# Side-chain swaps in an antibody Fv against a CopG-family protein

A helix-borne phenylalanine is the lone aromatic residue in this binding site, which spans two helical stretches and the loop between them. The target is a ribbon-helix-helix protein of the CopG family from an Acidobacteriota bacterium. All structures and binding outcomes here are computed, and none should be taken as an experimental result.

Target sequence: MPGDQLRNRTVGSKMTESEYEQLVAVAERDGLTLGEWCREVLLAQASTTEGTKPIATEQTLLAEVMALRTILLNALFKLAQGAVLTTEELDRLIEQADGERFERAQERVAEVPTGGRS

Starting Fv: VH: EVQLVESGGGLVQPGGSLRLSCAASEFISKYAFMSWVRQAPGKGLEWVSVIYGVGWTEYADSVKGRFTISRDSSKNTLYLQMNSLRAEDTAVYYCARVTKYNALAYWGQGTLVTVSS VL: DIQMTQPPSPLFASVGDRVTITCRASQSISDYLAWYQQKPGKAPKLLIYKADTLESGVPSRFSGSGSETEFTLTISSLQPDDFATYYCQQNYLTPWTFGQGTKVEIK

The predicted pose of the binder on its target:
């Protein structure tokens, strides 16, 4: 496969001194030269471009799960306390849960550690 | 016995804001139903808001859009954020624990909010 | 909104009287009706929930009855401690609403 394994083109960008030092430090933590690190990150980003911008399906699924969780738990607590859940109240609960579902999903994502060790 | 203590009341001008707090003397489940009820001087009781187990809130029409009920379970505290206050919001504000059949079984002592020019 | 109507204040009574306070709902609330007692400068106190169920620690001279739209609080033999204002509240559907209150005063 001639040509397709050769690394004979360069991609470059101008950085401030502070930006450059930051990238060097990250590459060193990963045991890579800056060039190796940049190549790996850029290719990973390129192959996952759909996944780095809104993971719309995953976000929508999590939002639907959050809405279901809100509706189910509030209904169960109402029943457990002997309180009536009228159809009018259920409609308002569903409307509120649906209206908040993406915000609730974002809060759940923000609760997940970013992969650092503590 | 559960004790509820409101604070944060005071004198405020129309259009102003206040945040009321309600602290419980004993642990209250983060899923507990809690409510605010107010009483204008010399008048009857008026329900203001309820927070149910998981994020579900309801408001009286007179306060909807201006007041926000919330809680911080780590602090065992219920809040009422009151914005765009009007003279008709002048009242003693009680927090209460909602128990079986939506009854208000435990009440705080109340905190006075006065909205006046 | 569900409107709750109580008799006008005051209601005059003597110690030992049987006192009856009515409460009417503008629509059916099943049995989701509570009664509260309030004395000047104090928070309300729950007496009865679910129309007829006495809250723990409340004297047995208090009783409740009714369903749907008409409800009654009864004090079988009025005591000096019972001079207060009494509120009914529907808690069937938000906004939960109170009656305007009925003050029981000494005759």
């Amino acid at each position: 496969m001639p040509g397709d394994q050769l690394r004979n083109r360069t991609v470059g960008s101008k950085m401030t001194e502070s930006e450059y030092e930051q990238l060097v430090a990250v590459a060193e933590r990963d045991g890579l030269t800056l060039g190796e690190w940049c190549r790996e990150v850029l290719l990973a980003q390129a192959s996952t471009t759909e996944g780095t911008k809104p993971i719309a399906t995953e976000q929508t699924l999590l939002a639907e799960v959050m809405a279901l969780r809100t509706i189910l738990l509030n209904a169960l607590f109402k029943l457990a306390q002997g309180a009536v859940l009228t159809t009018e109240e259920l409609d308002r609960l569903i409307e509120q849960a649906d209206g908040e579902r993406f915000e609730r999903a974002q809060e759940r994502v923000a609760e997940v550690p970013t992969g650092g060790r503590s | 016995e559960v004790q509820l203590v409101e604070s944060g009341g005071g004198l405020v001008q129309p259009g102003g804001s206040l945040r009321l707090s309600c602290a419980a003397s004993e642990f209250i489940s983060k899923y507990a139903f809690m409510s605010w009820v107010r009483q204008a001087p010399g008048k009857g009781l008026e329900w203001v808001s309820v927070i149910y187990g998981v994020g579900w809130t309801e408001y009286a029409d007179s306060v909807k859009g201006r007041f926000t009920i919330s809680r911080d379970s780590s602090k065992n505290t219920l809040y009422l954020q009151m914005n765009s206050l009007r003279a008709e919001d002048t009242a003693v504000y009680y927090c209460a624990r909602v128990t079986k059949y939506n009854a208000l079984a435990y009440w705080g002592q109340g905190t006075l909010v006065t909205v006046s020019s | 909104d569900i409107q709750m109507t109580q008799p006008p204040s005051p209601l005059f009574a003597s110690v030992g009287d049987r006192v009856t306070i009515t409460c009417r709902a503008s629509q059916s609330i099943s049995d989701y009706l509570a009664w509260y007692q309030q004395k000047p400068g104090k928070a309300p106190k729950l007496l009865i929930y679910k129309a007829d169920t006495l809250e723990s620690g409340v004297p047995s001279r208090f009783s409740g009855s009714g369903s749907e739209t008409e409800f009654t609080l009864t004090i079988s033999s009025l005591q000096p401690d019972d001079f207060a204002t009494y509120y009914c509240q529907q808690n069937y559907l938000t906004p939960w609403t109170f009656g305007q209150g009925t003050k029981v005063e000494i005759k």

Numbering runs sequentially along each chain. Initially, heavy-chain Y31 and F33 lie against that phenylalanine, target F77, while CDR-H2 reaches across both helices. CDR-H3 and the light chain meet the target loop, G82 to T86. Each candidate is built from, and compared with, the best design so far.

## Heavy-chain V54Y

With V54Y, predicted binding is essentially unchanged. In CDR-H2, the valine touches target L73 and hydrogen-bonds through its backbone to target N74. Tyrosine keeps these contacts, extends over target R69 and T70, and hydrogen-bonds to R69. The backbone bond to N74 from heavy-chain G53 gives way to one from heavy-chain W56. The larger footprint brings no evident advantage, and valine stays.

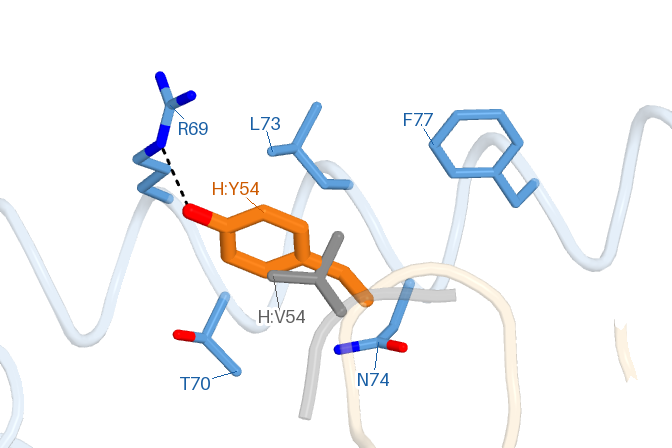
Heavy-chain V54Y beside target R69, T70, L73, N74 and F77, with the old side chain gray, the new one orange and target residues blue. Dashes in these pictures mark polar contacts in a single prediction; the text goes by what most predictions agree on, which may be fewer bonds.

## Heavy-chain T57R

The T57R candidate is predicted to bind more tightly. This CDR-H2 threonine hydrogen-bonds to target Q96 through both backbone and side chain. Arginine retains the backbone bond and forms a salt bridge with target E100. Its length and positive charge probably pay off by reaching a carboxylate that threonine cannot. The swap is carried forward.

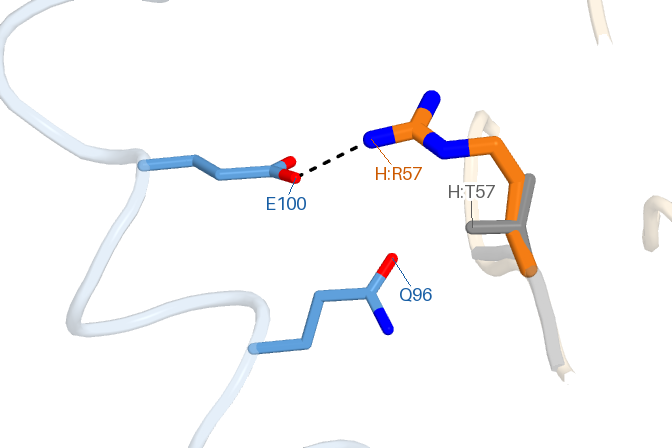
Heavy-chain T57R with target Q96 and E100.

## Heavy-chain K100N

K100N ranks about level with the best design so far. The CDR-H3 lysine only grazes target Q81, and asparagine makes similarly faint contact with target A80 and Q81. Neither has a firm partner, and the swap is not kept.

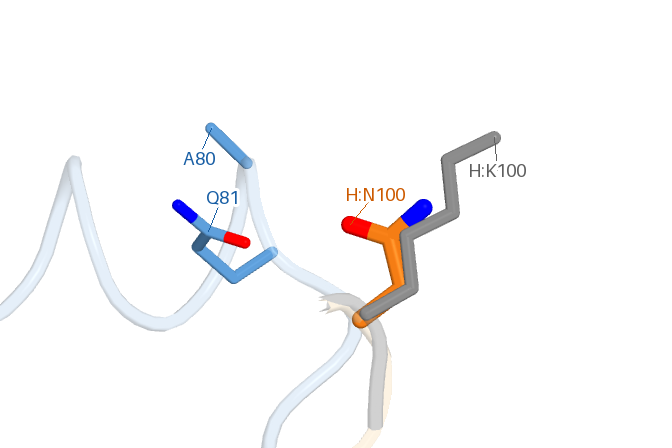
Heavy-chain K100N near target A80 and Q81.

## Heavy-chain Y31I + V54G and light-chain L93G

Together, these swaps make little difference to predicted binding. Isoleucine in CDR-H1 rests on target F77, as tyrosine does. Glycine at heavy-chain 54 gives up packing on target L73 and F77 but keeps the backbone bond to N74. Glycine in CDR-L3 largely withdraws from target E88 and E89. Nearby, heavy-chain W56 trades target K78 for Q96, and heavy-chain E58 approaches the like-charged target E89. Gains and losses may cancel, and none of the swaps is retained.

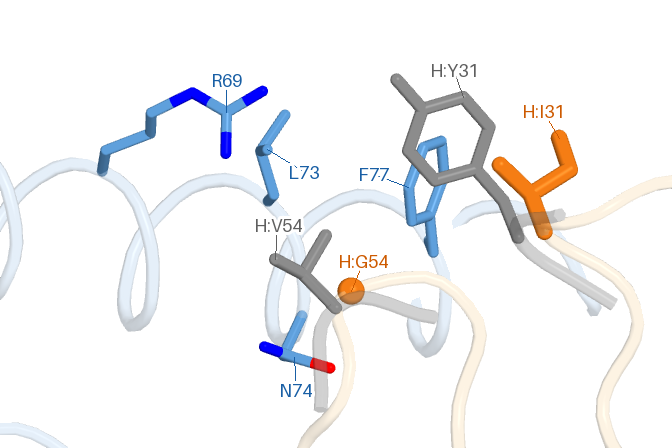
Heavy-chain V54G and Y31I with target R69, L73, N74 and F77.

## Light-chain L93S

L93S yields a better predicted binder. Leucine lies against target E88 and E89, whereas serine just brushes target T86 and E89. The new bonds appear elsewhere: the light-chain T94 backbone bonds to target E89 and R92, and heavy-chain R57 adds a hydrogen bond to target Q96. Removing a bulky hydrophobic group from an acidic patch plausibly lets CDR-L3 settle more favorably. Serine joins R57 in the best design so far.

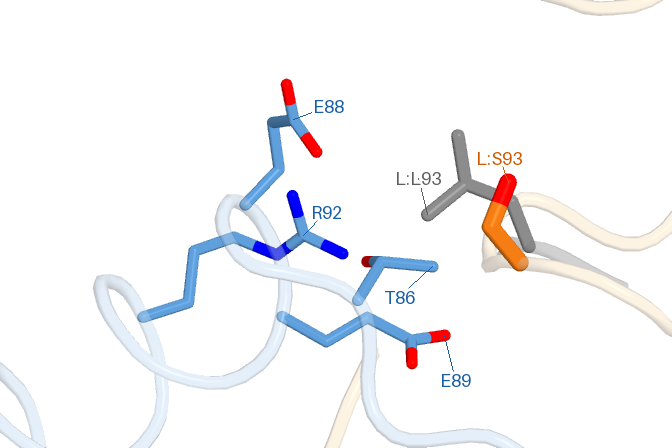
Light-chain L93S with target T86, E88, E89 and R92.

## Heavy-chain K100N with light-chain S93 present

On this background, K100N again leaves predicted binding about the same. Asparagine, like lysine, merely skims target Q81, so the positive charge seems dispensable. Lysine remains.

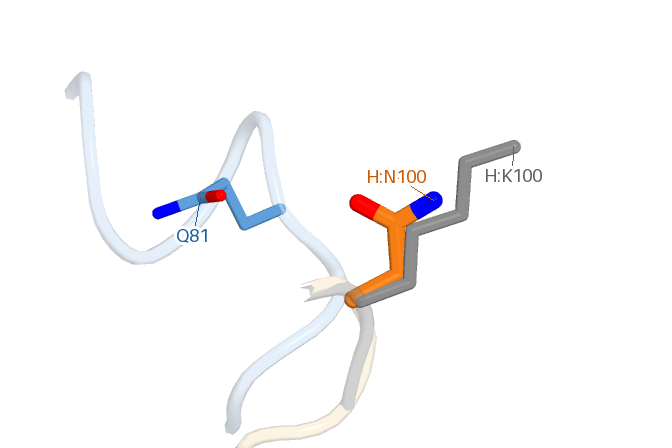
Heavy-chain K100N beside target Q81.

## Heavy-chain K100S

The K100S candidate ranks neither higher nor lower to any clear degree. Serine has the same marginal contact with target Q81. The side-chain bond from heavy-chain R57 to target Q96 disappears without apparent cost. The swap is set aside.

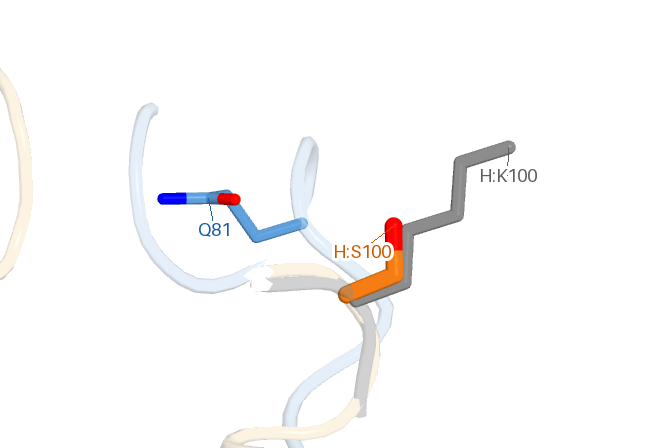
Heavy-chain K100S beside target Q81.

## Heavy-chain F33W + Y101T and light-chain Y32V

This combination is a comparable predicted binder. Tryptophan in CDR-H1 covers target F77, K78 and Q81, as phenylalanine does, and adds A83. Threonine in CDR-H3 loses the backbone bond to target Q81 and the packing on G82. Valine in CDR-L1 loses the tyrosine's bonds to the backbone of target G82 and V84. The larger ring may offset the looser hold on the loop, but no candidate tests it alone. Nothing is carried forward.

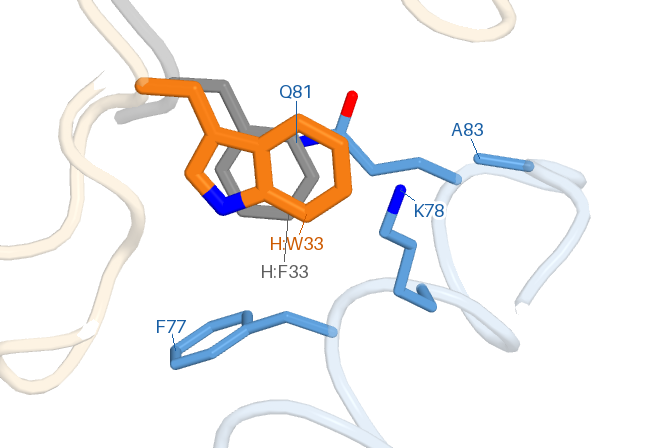
Heavy-chain F33W against target F77, K78, Q81 and A83.

## Heavy-chain F33P + V54L + W56K

These swaps give a candidate predicted to bind far more weakly. No reliable bound arrangement emerges, so its contacts are unknown. Beforehand, heavy-chain F33 covers target F77, K78 and Q81, V54 meets target L73 and F77, and W56 spans target N74, K78, L85, E89 and L93. Replacing central aromatic rings with proline and a charged lysine may strip away essential packing, although the loss cannot be assigned to one swap. All are dropped.

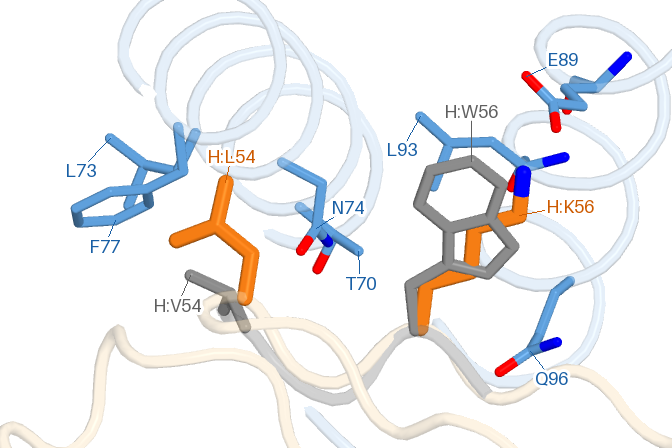
Heavy-chain W56K and V54L, laid onto the earlier design's pose, with target T70, L73, N74, F77, E89, L93 and Q96.

## Heavy-chain Y31F

Y31F has no appreciable effect on predicted binding. Either ring sits against target F77, suggesting that the tyrosine hydroxyl contributes little. Heavy-chain R57 comes near the like-charged target R104 with no evident penalty. Tyrosine is retained.

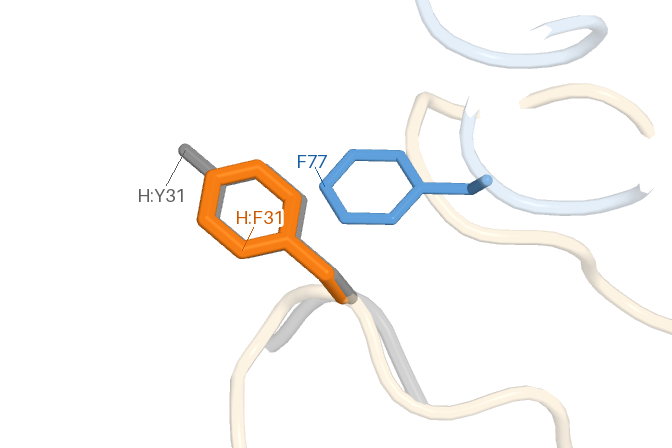
Heavy-chain Y31F against target F77.

## Heavy-chain V54T

V54T is a much poorer predicted binder. Threonine keeps the contact with target L73 and the backbone bond to N74, and even adds a side-chain bond to N74, but loses target F77. Heavy-chain R57 loses its side-chain bond to target Q96 and nears R104, though both shifts are harmless in other candidates.

One inference is that a hydroxyl held close to the backbone is costly beside this hydrophobic patch. Tyrosine places its hydroxyl farther out, and glycine has none. The contacts alone do not explain so large a drop. Valine stays.

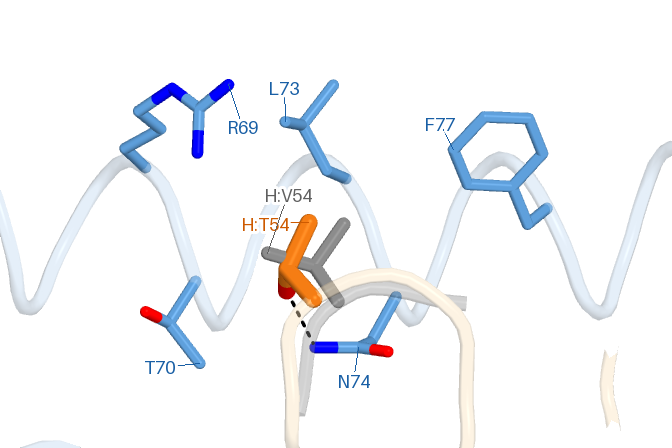
Heavy-chain V54T with target R69, T70, L73, N74 and F77.

## Heavy-chain Y52D + T99N and light-chain S93T

The candidate bearing these swaps ranks far lower. Aspartate in CDR-H2 exchanges the tyrosine's packing on target K78 for a hydrogen bond to target N74. Meanwhile, heavy-chain G53 and V54 lose their backbone bonds to N74, and heavy-chain W56 leaves target L85. Asparagine in CDR-H3 stays on the fringe of target Q81. The light-chain threonine contacts target T86 and E89 more closely than serine and bonds to T86. Disturbance of CDR-H2 is a plausible cause, but the swaps are not separated, and none is kept.

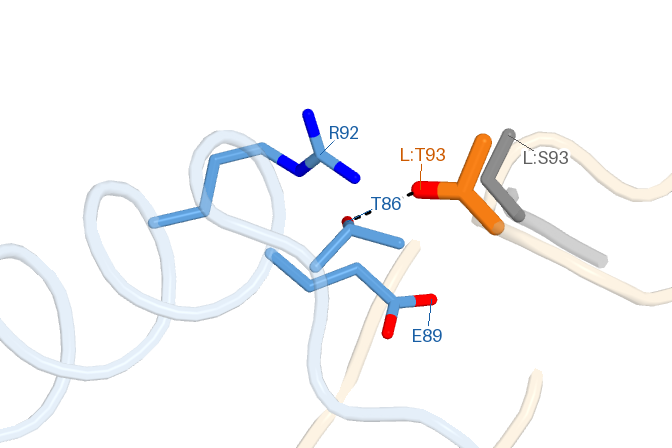
Light-chain S93T with target T86, E89 and R92.

## Heavy-chain T99V + N102I and light-chain Y32L

Predicted binding holds roughly steady with this set. Valine, like threonine, scarcely reaches target Q81. Isoleucine in CDR-H3 turns faint contacts into packing on target K78, Q81 and A83, with a backbone bond to Q81. Leucine still lies on target A83 and V84 but cannot make the tyrosine's hydrogen bonds. Heavy-chain W56 also loses target K78, and light-chain T94 its backbone bond to target R92. These changes may balance, and the set is not adopted.

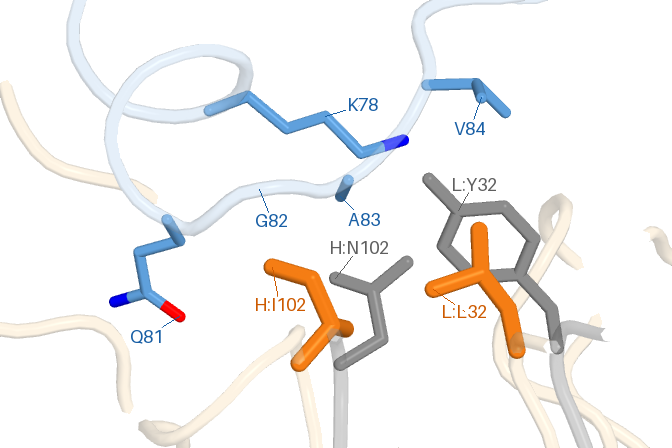
Light-chain Y32L and heavy-chain N102I with target K78, Q81, G82, A83 and V84.

## Heavy-chain K100R

K100R ranks alongside the best design so far. Arginine preserves the charge and the glancing contact with target Q81 but finds no new partner. Lysine is left in place.

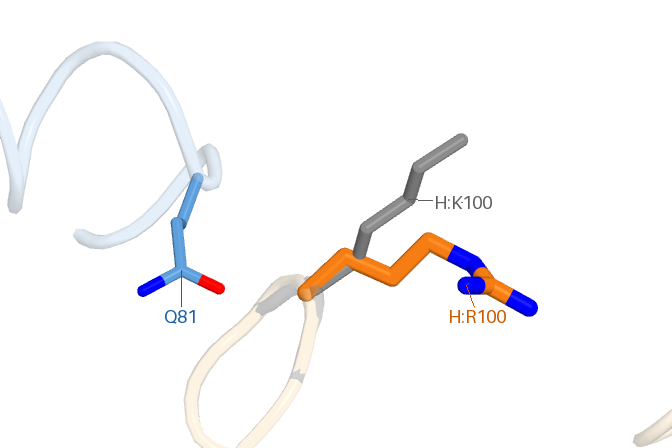
Heavy-chain K100R beside target Q81.

## Heavy-chain K100N + N102Q and light-chain T53N

With these swaps, the Fv is predicted to bind more tightly. Asparagine at heavy-chain 100 remains peripheral to target Q81. Glutamine at heavy-chain 102 packs against target A83, which the shorter asparagine only grazes. Light-chain 53, in CDR-L2, has no consistent target contact before or after, and light-chain Y32 loses its bond to target V84. The A83 contact may help, especially as K100N alone is neutral, but no candidate isolates it. The whole set is carried forward.

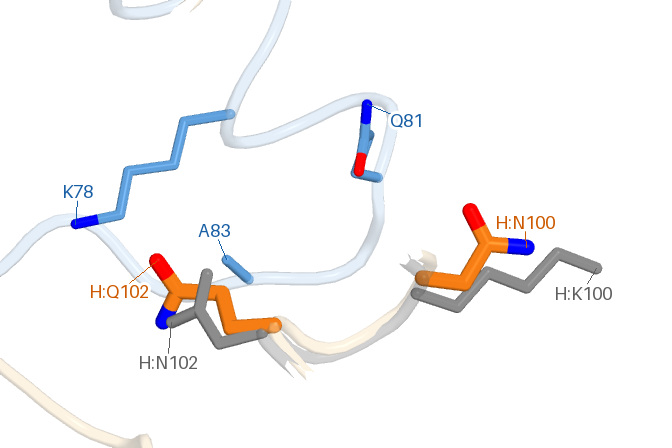
Heavy-chain N102Q and K100N with target K78, Q81 and A83.

## The resulting design

The best design overall carries heavy-chain T57R + K100N + N102Q and light-chain T53N + L93S. It is predicted to bind far more tightly than the starting Fv, with a confidently modelled interface.

Final Fv: VH: EVQLVESGGGLVQPGGSLRLSCAASEFISKYAFMSWVRQAPGKGLEWVSVIYGVGWREYADSVKGRFTISRDSSKNTLYLQMNSLRAEDTAVYYCARVTNYQALAYWGQGTLVTVSS VL: DIQMTQPPSPLFASVGDRVTITCRASQSISDYLAWYQQKPGKAPKLLIYKADNLESGVPSRFSGSGSETEFTLTISSLQPDDFATYYCQQNYSTPWTFGQGTKVEIK

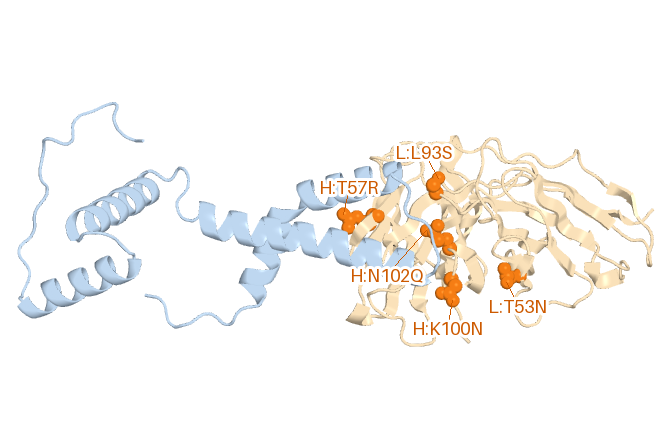
The final complex, with the target pale blue, the binder pale orange and side chains that differ from the start as orange spheres.

## What this target wants from a binder

The predictions favor hydrophobic coverage of target L73, F77, K78, L85 and L93. Aromatic residues at heavy-chain 33, 52 and 56 provide much of it, alongside valine at 54 and a nonpolar surface at 31. The CDR-H2 backbone stays bonded to target N74 in every improved design.

Along the other helix, they favor complementary charges: heavy-chain R57 for target E100, and heavy-chain E58 for target R92. Beside target E89, serine is preferred to leucine at light-chain 93, with light-chain T94 supplying hydrogen bonds. Around the target loop, heavy-chain Y101 and Q102 and light-chain Y32 and Y92 make the contacts, though several can be exchanged in combination. Heavy-chain 100 accepts every polar residue tried.

The predictions disfavor threonine at heavy-chain 54 and the combinations that remove aromatic rings from heavy-chain 33 and 56, or from 52. An added hydrogen bond or a larger footprint does not by itself make a better predicted binder.